The target is a DUF1566 domain-containing protein from Colwelliaceae.

Target sequence: MKFNSTLISVALAGSTFAFSAIAQVETIRGVGSTTQHCVYNVKGTADNQRFNISDDGQSVLDNKTGLTWARCDLGQAWSDEQGRCLGEQEEVNWLDAHKSAQSYTAGGHNDWRVPNIKELYSLVEERCAGPAMNTQVFPSTFYADIYFSSTINNLKATGDSAYAFFSRLGQIQSVSKDDLLKVKYVRD

Starting minibinder: MLEPEPNDGDVREARLTSEGVVIFHVAVDDDDDEDDDEIVYVLIEGGSAEVLANATDDPDSPEASYTAEFDPASSTVTLTTSSGRTYRVTLVRL

All structures and binding effects here are computed, not measured, so they may be mistaken.

The first mutant, A53T, is a predicted loss. The binder's A53, on its fifth strand, has no steady contact with the target, yet with threonine there the model cannot place the binder with confidence. A branched side chain may need more room than the spot offers, though no lost contact shows this. The starting design remains the parent, the design on which each new swap is made and against which it is judged.

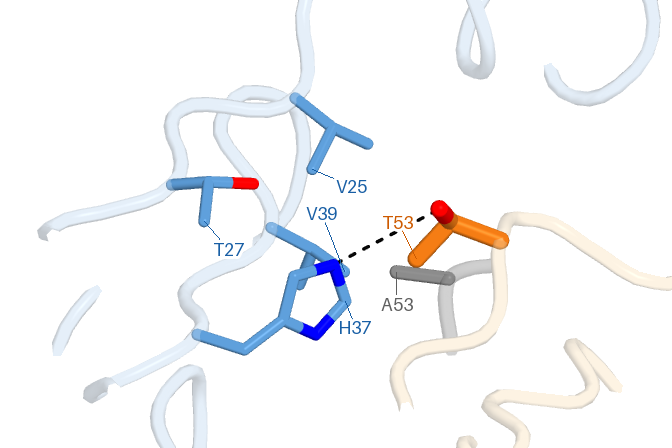
A53T near the target's V25, T27, H37 and V39, with the old side chain in gray, the new one in orange and target residues in blue. Here and below, any dashes link polar atoms that lie close in one sampled model; the text goes by what most predictions agree on, which may be fewer bonds.

Two positions along, A55G also brings a predicted loss. Alanine's methyl group rests against the target's H37, and with glycine no reliable binding pose emerges. Losing that small contact, and making the strand more flexible, could both contribute. A55 stays.

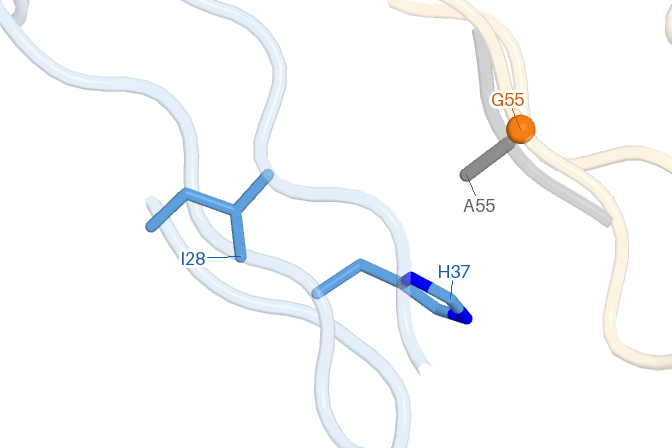
A55G, overlaid on the parent's pose, beside the target's I28 and H37.

E19Q, in a binder loop, gives a predicted gain. The glutamate lay against the target's V42. Glutamine keeps that contact, adds one with K43 and hydrogen bonds to the K43 backbone. Its amide can donate a hydrogen bond, which a charged glutamate cannot, and that may be the advantage. The binder also shifts, letting the backbone of its T56 bond to the target's H37. This mutant becomes the parent.

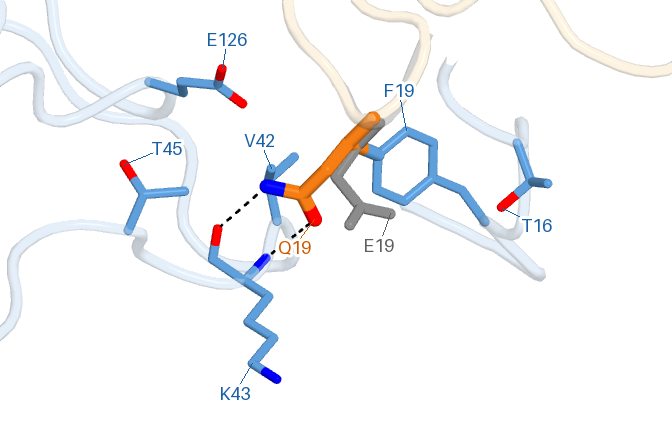
E19Q with the target's V42, K43, T45 and E126, the old binder overlaid on the new pose.

With P72A, predicted binding is about unchanged. Neither proline nor alanine holds a contact with the target from this loop. The pose moves and the binder's T56 loses its bond to the target's H37, at little apparent cost. The parent keeps its proline.

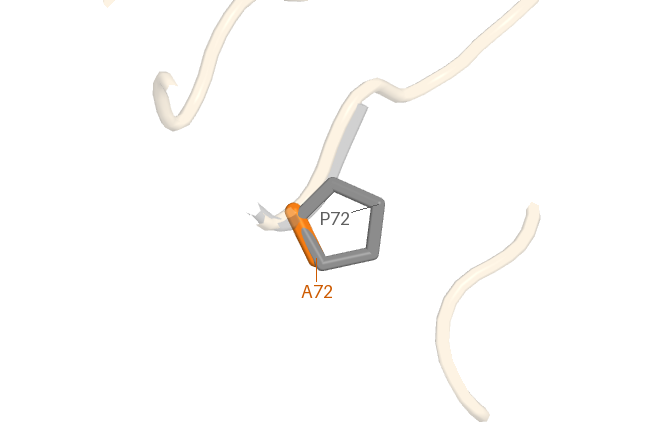
P72A, with the old binder overlaid on the new pose and no target residue near enough to draw.

Pairing V11H with L94M produces a large predicted loss. Both sit in binder loops with no steady target contact, but the mutant has no dependable pose. The contacts don't explain this, and the blame can't be assigned to either swap. Both are dropped.

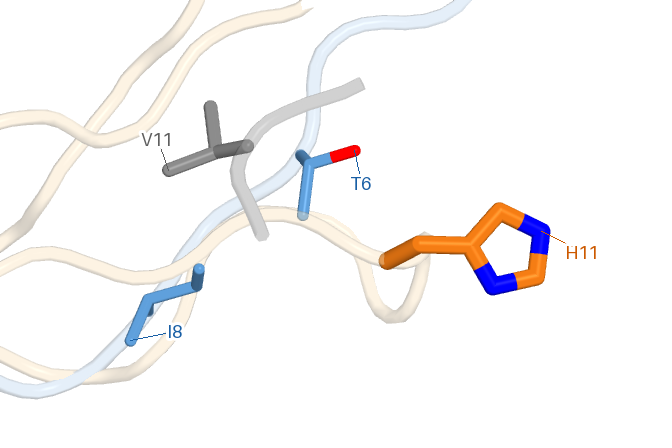
V11H, overlaid on the parent's pose, near the target's T6 and I8.

For E13I, the predicted loss is large. On the binder's second strand, E13 forms a salt bridge with the target's R168 and leans on L169. Isoleucine could in principle suit a leucine neighbor, but it has no charge to offer the arginine, and the pose becomes uncertain. The salt bridge looks important, and E13 stays.

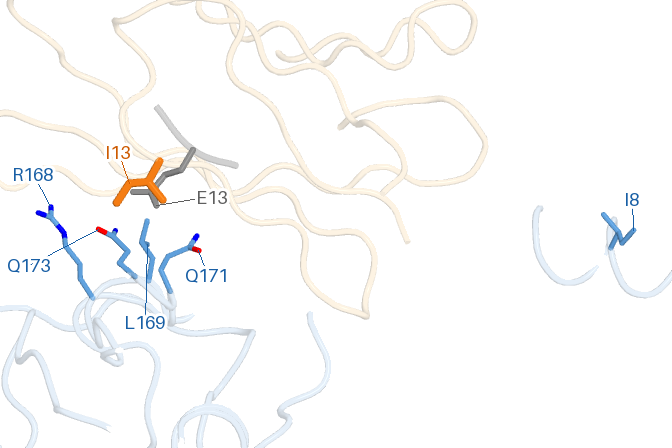
E13I among the target's R168, L169, Q171 and Q173.

V21Y and H25E, both on the binder's third strand, together give a steep predicted loss. V21 only grazes the target's V42, while H25 lies against R168 and hydrogen bonds to it. The mutant cannot be placed convincingly. Tyrosine may be too bulky, or another acid may be unwelcome where the binder's E13 and E34 already engage R168, but this pair can't separate those ideas. Neither swap is kept.

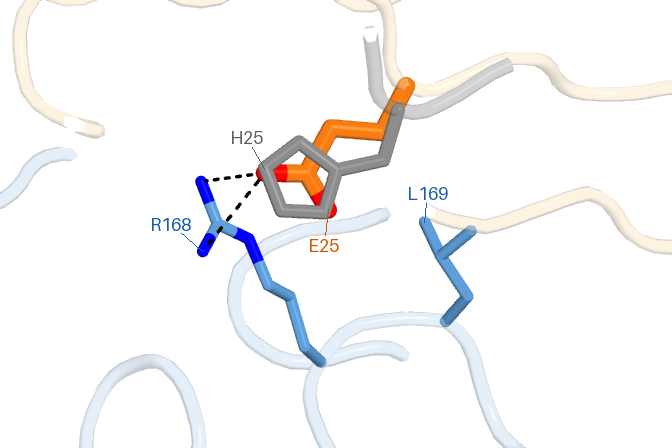
H25E next to the target's R168 and L169.

Next come Y41W and D57I, for a predicted gain. On the binder's fourth strand, Y41 hydrogen bonded to the backbone of the target's H37 and A129 and touched V39. Tryptophan gives up those bonds and spreads its larger ring across all three residues. In a binder loop, D57 bonded to the target's Y143, whereas I57 uses its backbone to bond to T35 and H37.

The pose shifts as well. The binder's R15 gains contact with the target's G170 and its Q19 bonds to E126, while Q19 leaves V42 and A53 draws back from the target's V25. Broader nonpolar packing is a plausible benefit, though this mutant alone can't divide the credit. Both swaps enter the parent.

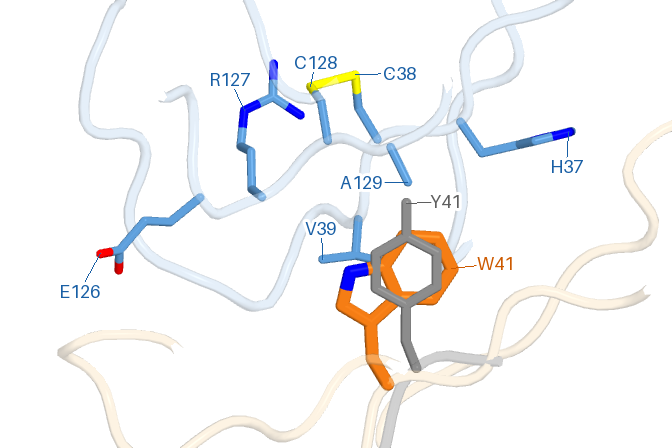
Y41W with the target's H37, V39, A129 and neighboring residues.

Combining H25I with A53L leads to a predicted loss. The binder's I25 still touches the target's R168 and adds L169, and L53 presses on V39, which alanine only brushed. But the binder moves, breaking the contact from its R15 to G170 and the bond from its Q19 to E126. Local packing seems to come at the expense of the wider fit, and the parent stands.

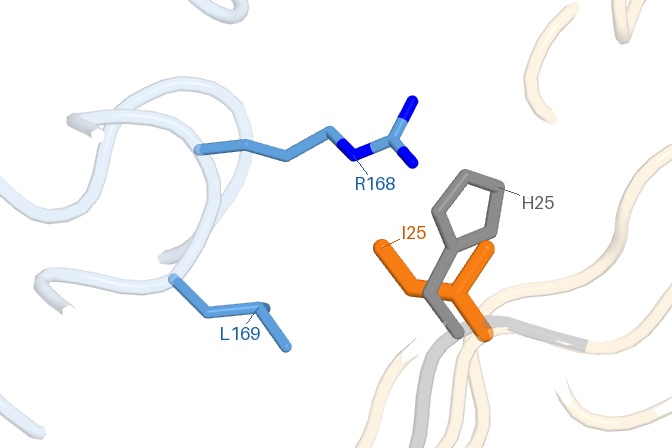
H25I beside the target's R168 and L169.

A53G comes out as a predicted gain. Like alanine, glycine barely reaches the target's Q24, V25 and V39. The difference appears nearby, where the binder's W41 now meets the target's V25. Removing a methyl group probably lets the surfaces settle closer, which would fit the losses seen in mutants with threonine or leucine here. G53 is carried forward.

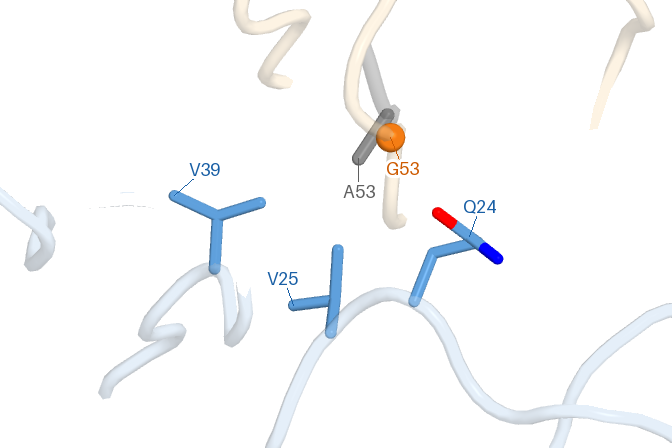
A53G facing the target's Q24, V25 and V39.

A predicted gain follows from R15H, on the binder's second strand. Arginine hydrogen bonded to the target's Y121 and to the backbone of L169 and G170, and lay against all three and Q171. Histidine keeps the bonds to Y121 and G170 and the packing on L169 through Q171. It adds no contact, so the reason is unclear, although a compact ring has less flexibility to give up on binding. H15 joins the parent.

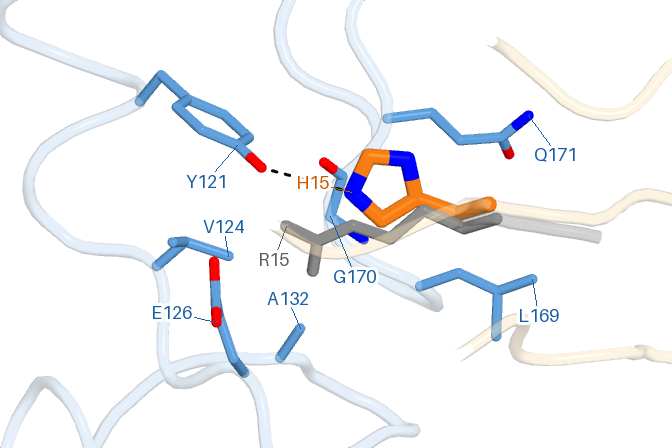
R15H with the target's Y121, L169, G170 and Q171.

A14N with G53F shows a large predicted loss. Binder position 14 keeps its backbone hydrogen bond to the target's Q171. F53 pushes against the target's V25 and H37, and the binder's I57 picks up Y143, but W41 loses V25 and T56 loses its bond to H37. The phenyl ring may be wedging the surfaces apart, though a cost from asparagine can't be excluded. Both swaps are discarded.

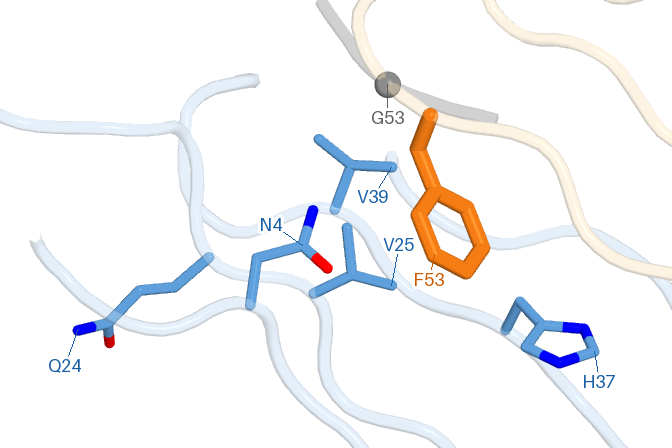
G53F near the target's Q24, V25, H37 and V39.

The mutant carrying G53Y and I57S takes a heavy predicted loss. Y53 lies on the target's V39, while S57 holds no steady contact, giving up isoleucine's backbone bond to H37. In the shifted pose the binder's I39 reaches A129, but its W41 and P59 lose the target's V25 and T35 respectively. Bulk at 53 is again a suspect, and serine may share the blame. The parent is unchanged.

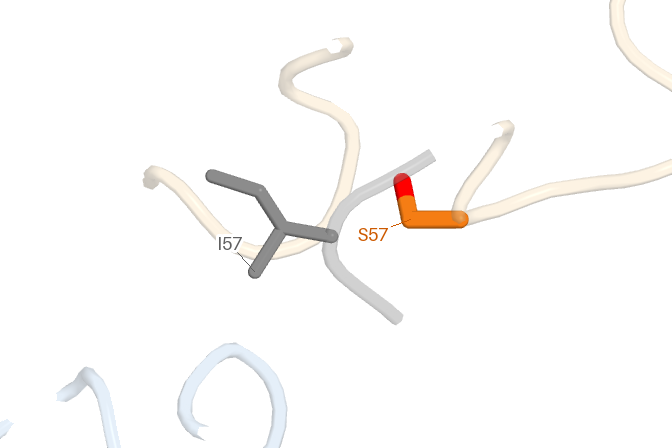
I57S, with the old binder overlaid on the new pose and no target residue within drawing range.

L52I leaves predicted binding roughly level. From the binder's fifth strand, leucine skims the target's Q24, N41 and V42, and isoleucine does the same while also brushing V39. Such light contact probably makes shape matter little. L52 is retained.

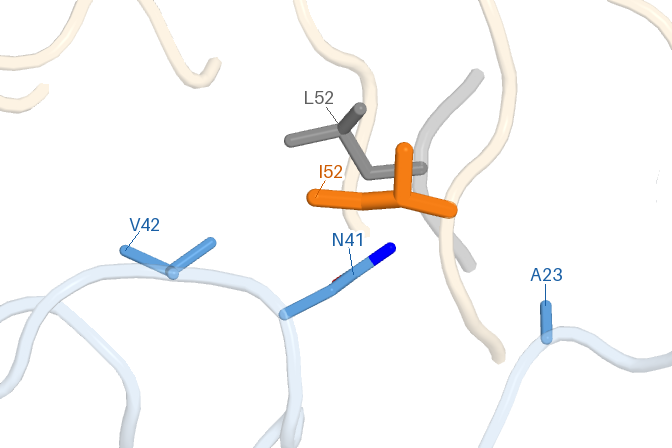
L52I near the target's A23, N41 and V42.

Reversing an earlier swap, W41Y is a predicted loss. Tyrosine recovers its hydrogen bonds to the backbone of the target's H37 and A129, but of tryptophan's packing partners, V25, H37, V39 and A129, it keeps only V39. The binder's Q19, I23 and P59 also lose their respective contacts with E126, L169 and T35. As a single swap, this shows that tryptophan is favored in this parent, apparently because broad coverage outweighs the hydroxyl's bonds. W41 stays.

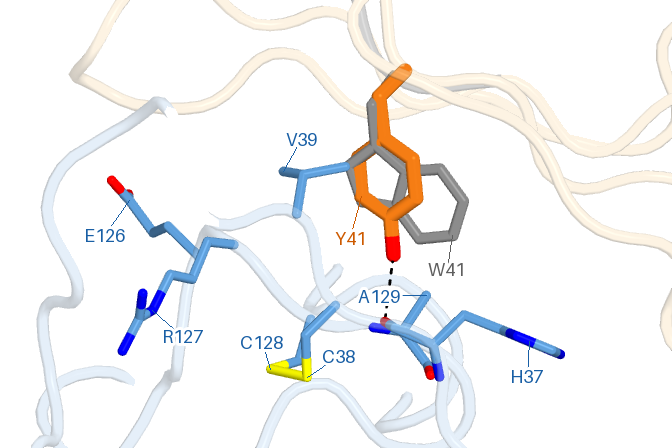
W41Y with the target's H37, V39, A129 and nearby residues.

L52E makes no real difference to predicted binding. Glutamate only grazes the target's Q24, V39 and N41, and the binder's V21 gains contact with V42. Even a charge seems tolerable at this lightly engaged position, but the parent keeps leucine.

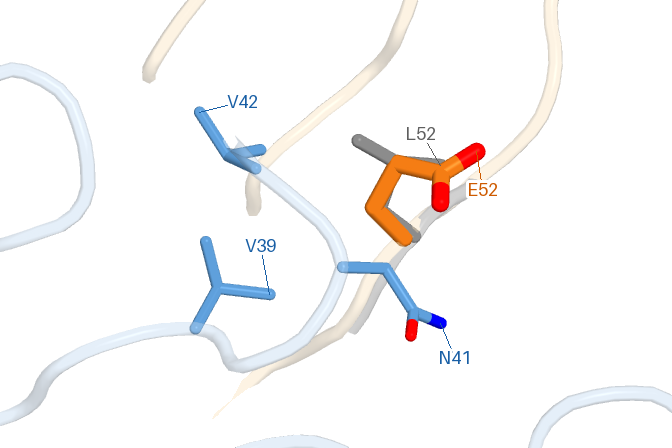
L52E near the target's V39, N41 and V42.

The best design is therefore the parent carrying R15H, E19Q, Y41W, A53G and D57I. It shows a large predicted gain over the start, with a confidently modelled interface.

Final sequence: MLEPEPNDGDVREAHLTSQGVVIFHVAVDDDDDEDDDEIVWVLIEGGSAEVLGNATIDPDSPEASYTAEFDPASSTVTLTTSSGRTYRVTLVRL

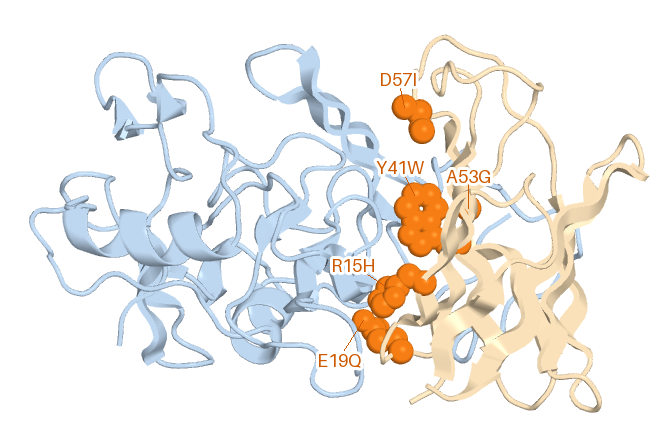
The final complex, with the target in pale blue, the binder in pale orange and side chains that differ from the start as orange spheres.

Around the target's R168 to Q171, the predictions favor an acid at binder position 13 to pair with R168, supported by E34 and H25. They prefer histidine to arginine at 15, where it bonds to Y121 and the G170 backbone, while the binder's A14 backbone bonds to Q171 and I23 covers L169. The target's E126 and K43 are met by the binder's polar T17, S18 and Q19, with an amide preferred to an acid at 19.

Over the target's V25, H37, V39 and A129, the predictions favor a broad tryptophan ring at binder position 41, glycine at 53 and alanine at 55. The backbones of the binder's T56 and I57 bond to H37, and P59 rests on T27 and T35. Binder positions 52 and 72 tolerate the swaps tried. The changes to avoid are removing the charge at 13, trimming 55 to glycine, returning 41 to tyrosine and adding bulk at 53, where every mutant with a side chain larger than alanine's is a predicted loss.